# Interface edits in a minibinder against a STAS/SEC14 domain-containing protein

The binder covers a helical surface of a STAS/SEC14 domain-containing protein from Micrococcaceae, where hydrophobic side chains lie beside basic ones. All structures and binding outcomes here are computed from a model of the interface, and none is measured.

Target sequence: MYYPHFKGSNRRRGHVRSISIADKGTLELSDGIYRLRWNQGVTVELEDTERLVAGLDALGDGKPLPLLIQVGGVTFTYASRKVSPPAAHVSRIALLGSSPVDQVIALFLFRFYQLPCPIKYFTSLRPALAWLRSRD

Starting binder, 69 residues: MTEEEYLAQMREHARQIKEYMKGLDEEEKIEIEEVMFYSDNPDVKQILLIMAENGDLVQNYTEEDILNN

Predicted complex (target, then binder):
Amino acid sequence: MYYPHFKGSNRRRGHVRSISIADKGTLELSDGIYRLRWNQGVTVELEDTERLVAGLDALGDGKPLPLLIQVGGVTFTYASRKVSPPAAHVSRIALLGSSPVDQVIALFLFRFYQLPCPIKYFTSLRPALAWLRSRD
Amino acid sequence: MTEEEYLAQMREHARQIKEYMKGLDEEEKIEIEEVMFYSDNPDVKQILLIMAENGDLVQNYTEEDILNN
């Protein structure tokens, strides 16, 4: 009995694509939105931020898309704060979190380095996604 | 949560931001204080009040400035 060497591809077209950022978090593209989640308690270093930028290149299609960032329980080193997503990748940023400390630090990081896109903080996922999907 | 528990939590948040600010230069301290001052989040307003009362800010915000912004 013949069994073909090639079995059908396990690749799933049109599904969520994701990459790991070392062992610290994940970046995915789903429904036209980049979704960044850092694992709880990690320290984000310069190399991790550089991997994020490279990941946006790898997942994207050459046009800027909205980015959702889950913040909370994450420390950013001074050097990691010097790297921002280029305007060619990201059209707007929603920061999703619950701690006022994380809110202040995240908004400071983005305001101080003057990203070329709108940034807004949310405490709930649904309003964040609605804002990210708006065509303004 | 009781008012006492809430204020204890906000004092711990203020301590964490003060600690973070030790790694910042004066221009950066001004910027993070402005982020807090213009925040819509009432918890951030309460943290800023605590820090102003403790003398932890480089900018001169009064209680009236913070509460009425």

Three binder helices meet a patch formed by target P100, V101, V104, I105, L107, F108 and F112, bordered by target R81, Q103 and R111. Below, target residues are labelled as such, and all others belong to the binder. Each design is built on the running best, initially the starting binder.

## E28->Q

E28, in helix 2, rests against target F108 and F112. Per the model, binding after E28->Q moves neither up nor down. Glutamine keeps both contacts, suggesting that this packing needs no charge. The edit is not retained.

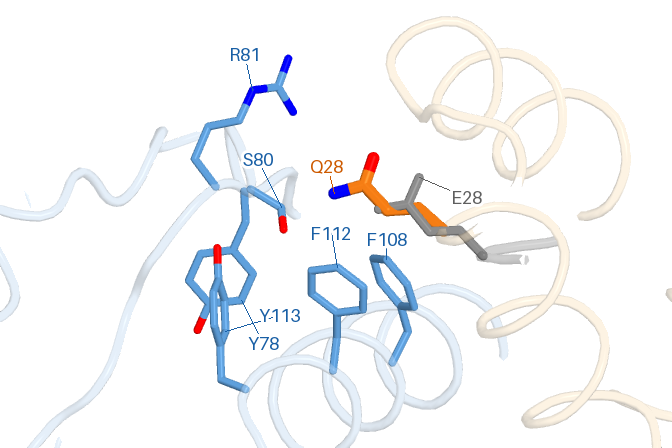
E28->Q near target R81, F108 and F112, with the old side chain gray, the new one orange and target residues blue. Here and below, any dashes link polar atoms that lie close in one sampled model; the text counts only contacts that most of the models share.

## N41->T

Loop residue N41 hydrogen-bonds to target Q103. Against the running best, the variant ties on predicted affinity and is set aside. Threonine preserves the bond, which may explain the tie. Elsewhere, E28 gains a salt bridge to target R81 and V44 leaves target P100.

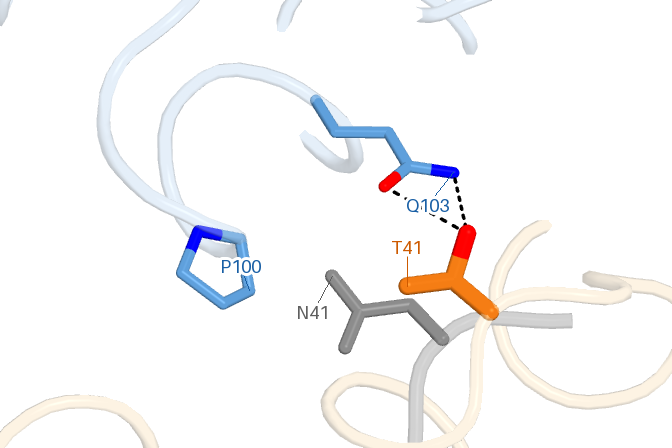
N41->T beside target P100 and Q103.

## E3->R

E3, in helix 1, has no steady target contact. After E3->R, the binder is predicted to gain affinity, and this design becomes the running best. R3 also lacks steady contact, but E28 gains a salt bridge to target R81. Any effect is presumably indirect, and that bridge alone is no explanation, since it also appears with N41->T.

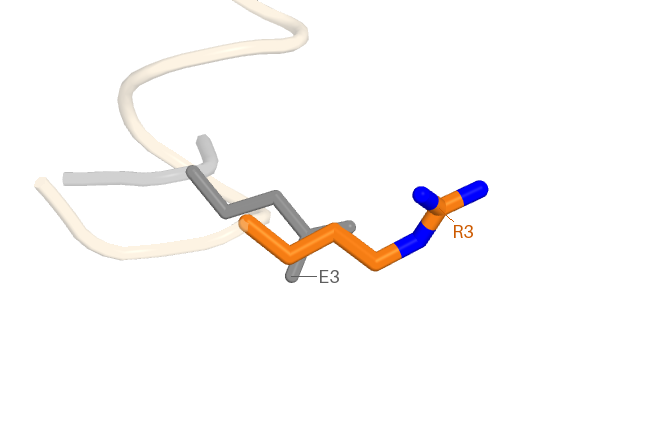
E3->R, with no target residue close enough to draw.

## E28->T

E28 now lies against target Y78, F108 and F112 and forms salt bridges with target R81 and K82. With E28->T, the modelled interface binds worse. Threonine hydrogen-bonds to target R81 and touches target F108, but appears a poor fit for the rest of the site. L24, E31 and I32 also lose interactions with target F108, R111 and V104, respectively.

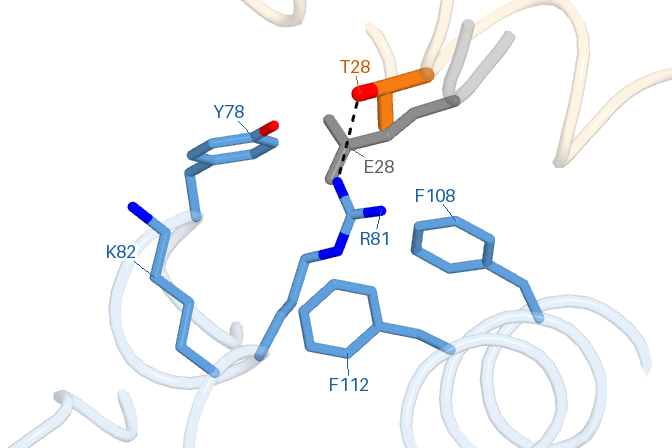
E28->T among target Y78, R81, K82, F108 and F112.

## G23->D/E28->W

G23, in helix 1, grazes target R81, while E28 bridges to target R81 and K82. The variant behaves computationally as a severely compromised binder. D23 has no steady contact, and W28 meets target F108 and F112 without the bridges. V35 replaces I32 against target V104. The bulky indole may disturb packing, although the two edits are not separated.

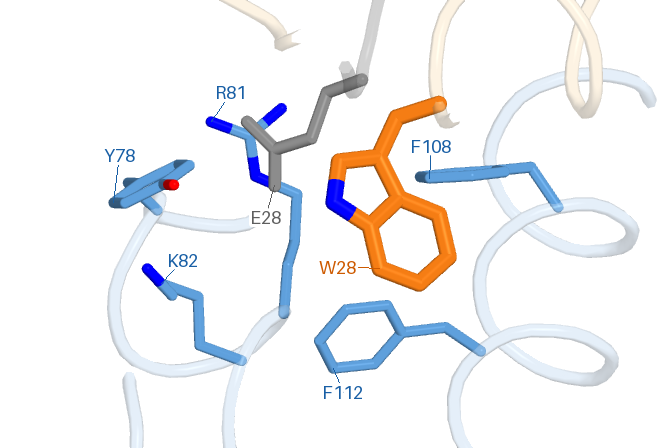
E28->W among target Y78, R81, K82, F108 and F112.

## Y20->L

Y20, in helix 1, covers target I105 and F108. Predicted binding moves sharply downward from the running best. Leucine reaches only target I105, suggesting that the aromatic ring matters for engaging target F108. Q16 also loses target V101, and E28 its bridge to target K82.

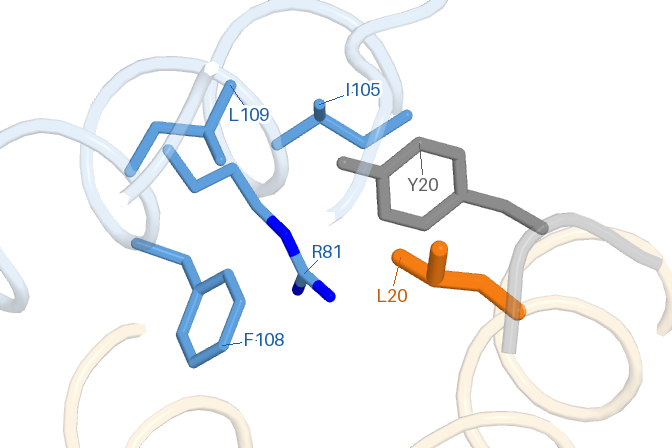
Y20->L near target R81, I105, F108 and L109.

## E28->Y

E28 touches the target's aromatic rings and pairs with its basic rim. Against the running best, the tyrosine variant loses on computed affinity. Y28 contacts target R81, F108 and F112 but forms no salt bridge. L24 shifts from target F108 to target Y78, and V35 replaces I32 at target V104, so the ring probably unsettles neighbouring packing.

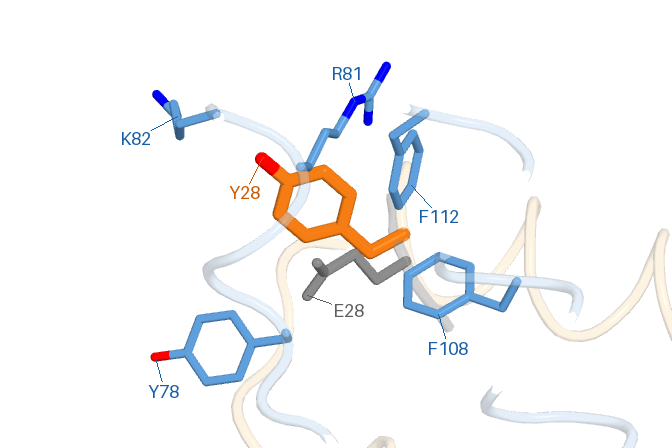
E28->Y among target Y78, R81, K82, F108 and F112.

## D43->S/I47->V

D43 and I47, in helix 3, both sit against target P100. After these edits, the binder is expected to lose affinity. S43 keeps its contact, V47 does not, and E28 loses its bridge to target K82. Reduced cover of the proline is a plausible cause, though neither edit is tested alone.

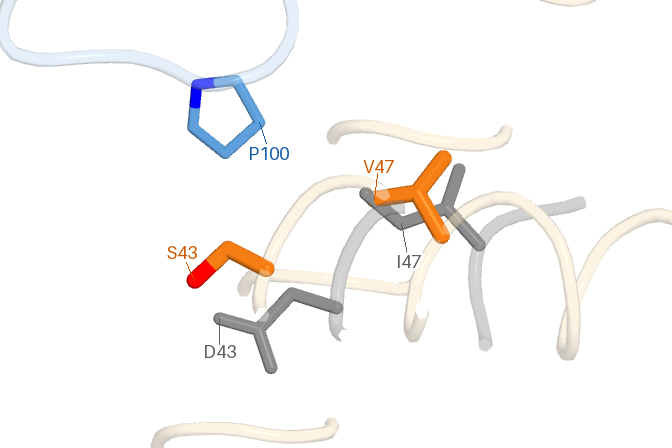
D43->S/I47->V beside target P100.

## E28->D

E28 pairs with target R81 and K82 amid the aromatic side chains. With aspartate, the modelled interface binds about equally well, and the running best stands. D28 lacks both bridges but retains target Y78, F108 and F112. A new hydrogen bond to target Y78, which L24 now also touches, may compensate.

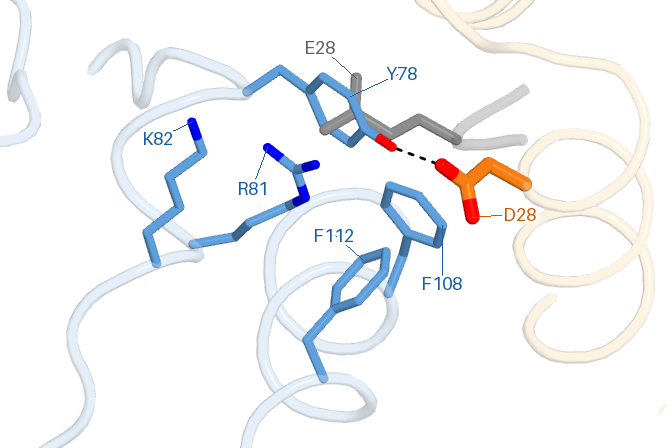
E28->D among target Y78, R81, K82, F108 and F112.

## E28->Y/M36->L

In helix 2, E28 engages the basic rim and M36 touches target V104. The variant is predicted to be a weaker binder than the running best. L36 keeps its contact, while Y28 holds only target F108 and F112. L24 loses target F108, and I32 cedes target V104 to V35. The resemblance to E28->Y alone suggests that leucine fails to offset the tyrosine.

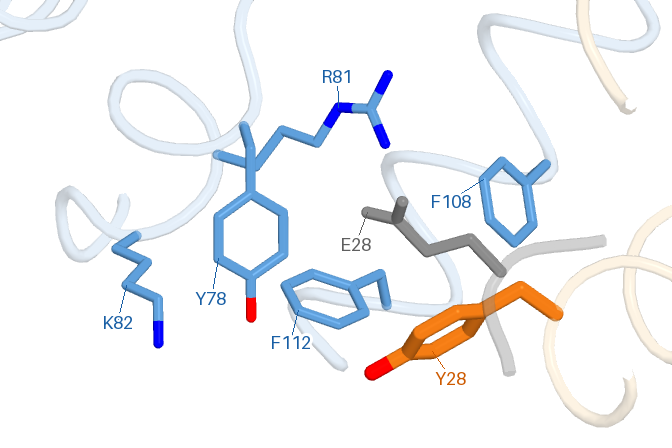
E28->Y from the paired edit, near target R81, K82, F108 and F112.

## V35->I

V35, in helix 2, nestles against target L107 and F108. Per the model, binding after V35->I declines. Isoleucine keeps both partners and adds target R111, but E28 loses its salt bridges and I32 leaves target V104. The extra methyl group may nudge the helix out of place.

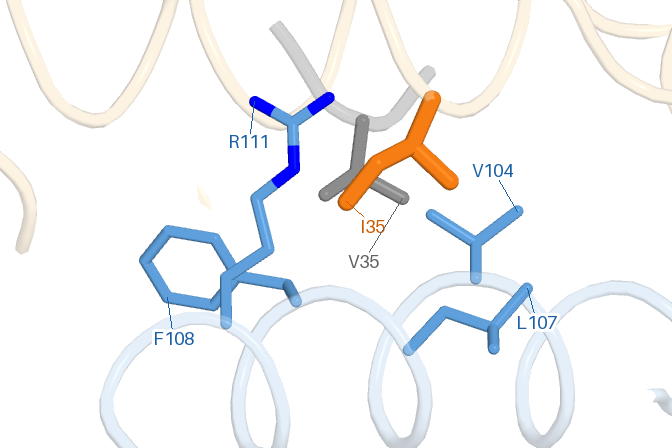
V35->I near target V104, L107, F108 and R111.

## V35->A

This edit shortens the same valine at target L107 and F108. The variant trails the running best on predicted affinity. Alanine still touches both, and Y20 gains a hydrogen bond to target R81, but E28 loses its bridge to target K82. Alanine probably fills the space less completely.

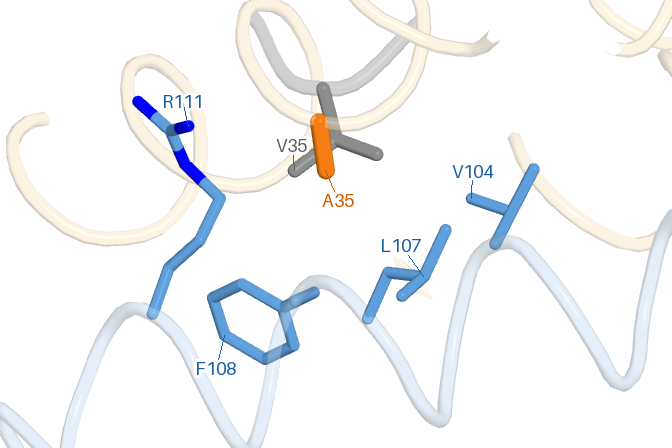
V35->A near target V104, L107, F108 and R111.

## Y20->A

Y20 spans target I105 and F108. After Y20->A, the binder shows a computed loss in affinity. Alanine only brushes target I105, again pointing to a role for the ring. Lost side-chain contact alone does not explain why leucine fares worse still.

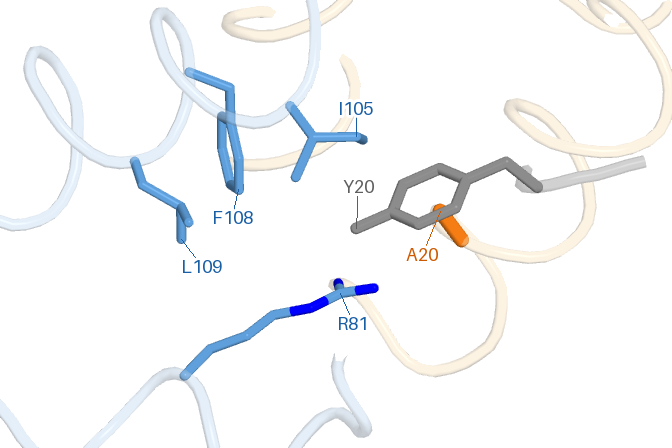
Y20->A near target R81, I105, F108 and L109.

## E28->L

E28 combines salt bridges with packing against target Y78, F108 and F112. For the leucine variant, the interface is predicted to bind worse. L28 keeps the aromatic partners but offers no polar group, and V35 again replaces I32 at target V104. Hydrophobic contact alone seems insufficient here.

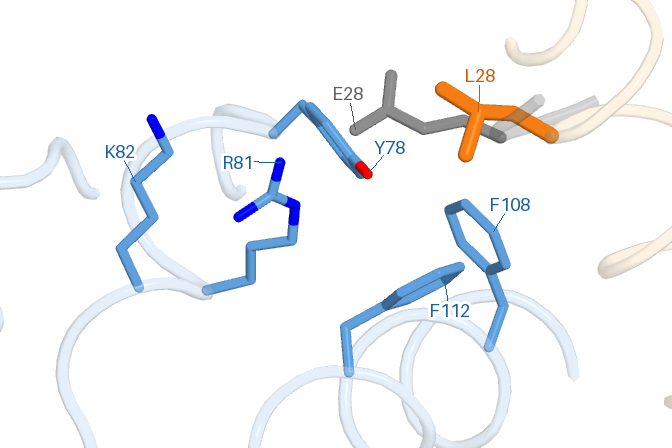
E28->L among target Y78, R81, K82, F108 and F112.

## D25->I

Loop residue D25 makes marginal contact with target Y78. The variant behaves in the model as a compromised binder. I25 finds no steady partner, and E28 loses its bridge to target K82. Removing an acid near the basic rim may weaken electrostatic attraction.

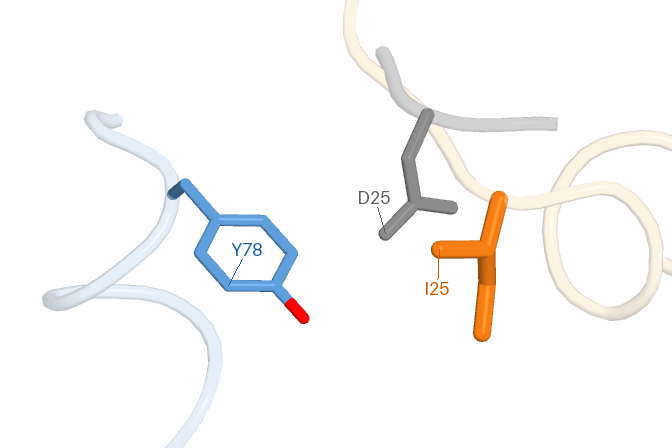
D25->I beside target Y78.

## M21->K/E53->K

Neither M21 in helix 1 nor E53 in helix 3 contacts the target steadily. Predicted binding moves upward, and both edits join E3->R in the running best. Neither lysine makes a steady contact, so the contacts do not explain the gain, and neither edit can be credited alone.

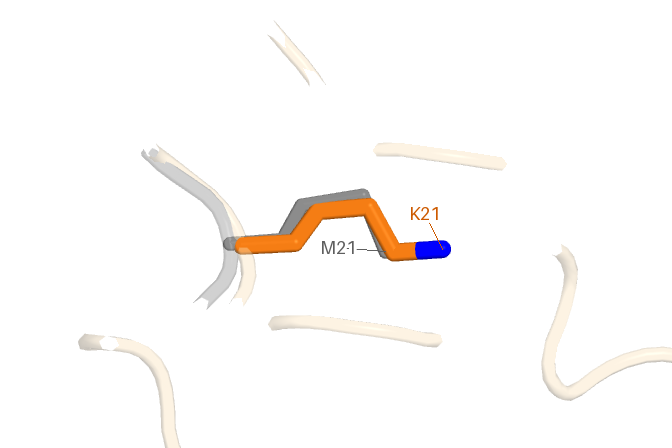
M21->K, with no target residue close enough to draw.

## L24->D/D43->V

Loop residue L24 leans on target F108, and D43 on target P100. Against the running best, the variant loses heavily on predicted affinity. The model cannot place this binder reliably, so new contacts cannot be assigned. A charge beside the phenylalanine could be costly, but either edit may be responsible.

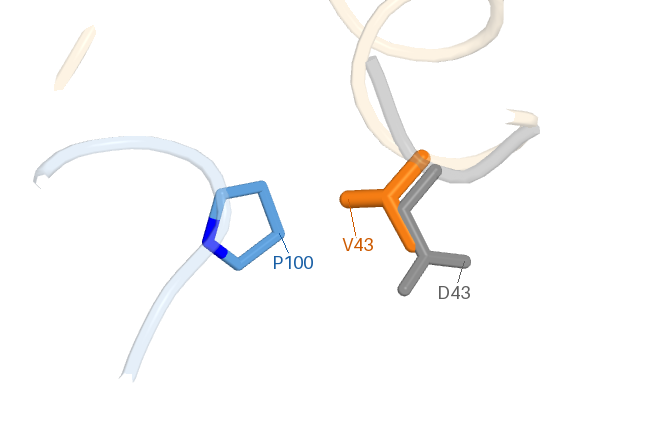
D43->V beside target P100, with the variant laid onto the earlier design's pose.

## E3->R/M21->K/E53->K

The overall best design carries these three edits. Its predicted binding is far better than that of the starting binder, and its interface is modelled with confidence.

Final binder: MTREEYLAQMREHARQIKEYKKGLDEEEKIEIEEVMFYSDNPDVKQILLIMAKNGDLVQNYTEEDILNN

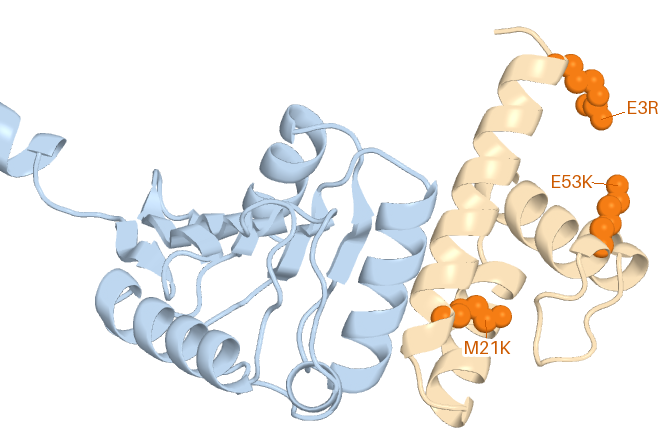
The final complex, with the target pale blue, the binder pale orange and the side chains changed by E3->R/M21->K/E53->K as orange spheres.

## What the target wants from a binder

The predictions favor close cover of the hydrophobic patch. H13, Q16 and I17 meet target V101, while D43, V44 and I47 surround target P100. I17, I32, M36 and V44 cover target V104, and Y20, L24, I32 and V35 gather on target F108. Among the side chains tried, position 20 does best with aromatic tyrosine and position 35 with valine, which outperforms both a larger and a smaller residue.

At the rim, the predictions favor acidic or polar partners. In the final design, D25, E27 and E28 pair with target K82, E28 also with target R81, and E31 and E34 with target R111. Position 28 tolerates aspartate and, in the starting background, glutamine. Position 41 can hydrogen-bond to target Q103 as asparagine or threonine.

The predictions disfavor threonine, leucine or aromatics at position 28, all of which coincide with I32 leaving target V104, and isoleucine at position 25. Paired edits also caution, less specifically, against charging position 24 or altering the side chains around target P100. The only predicted gains come from designs that leave the contacting residues intact and add positive charge elsewhere, for reasons the contacts do not reveal.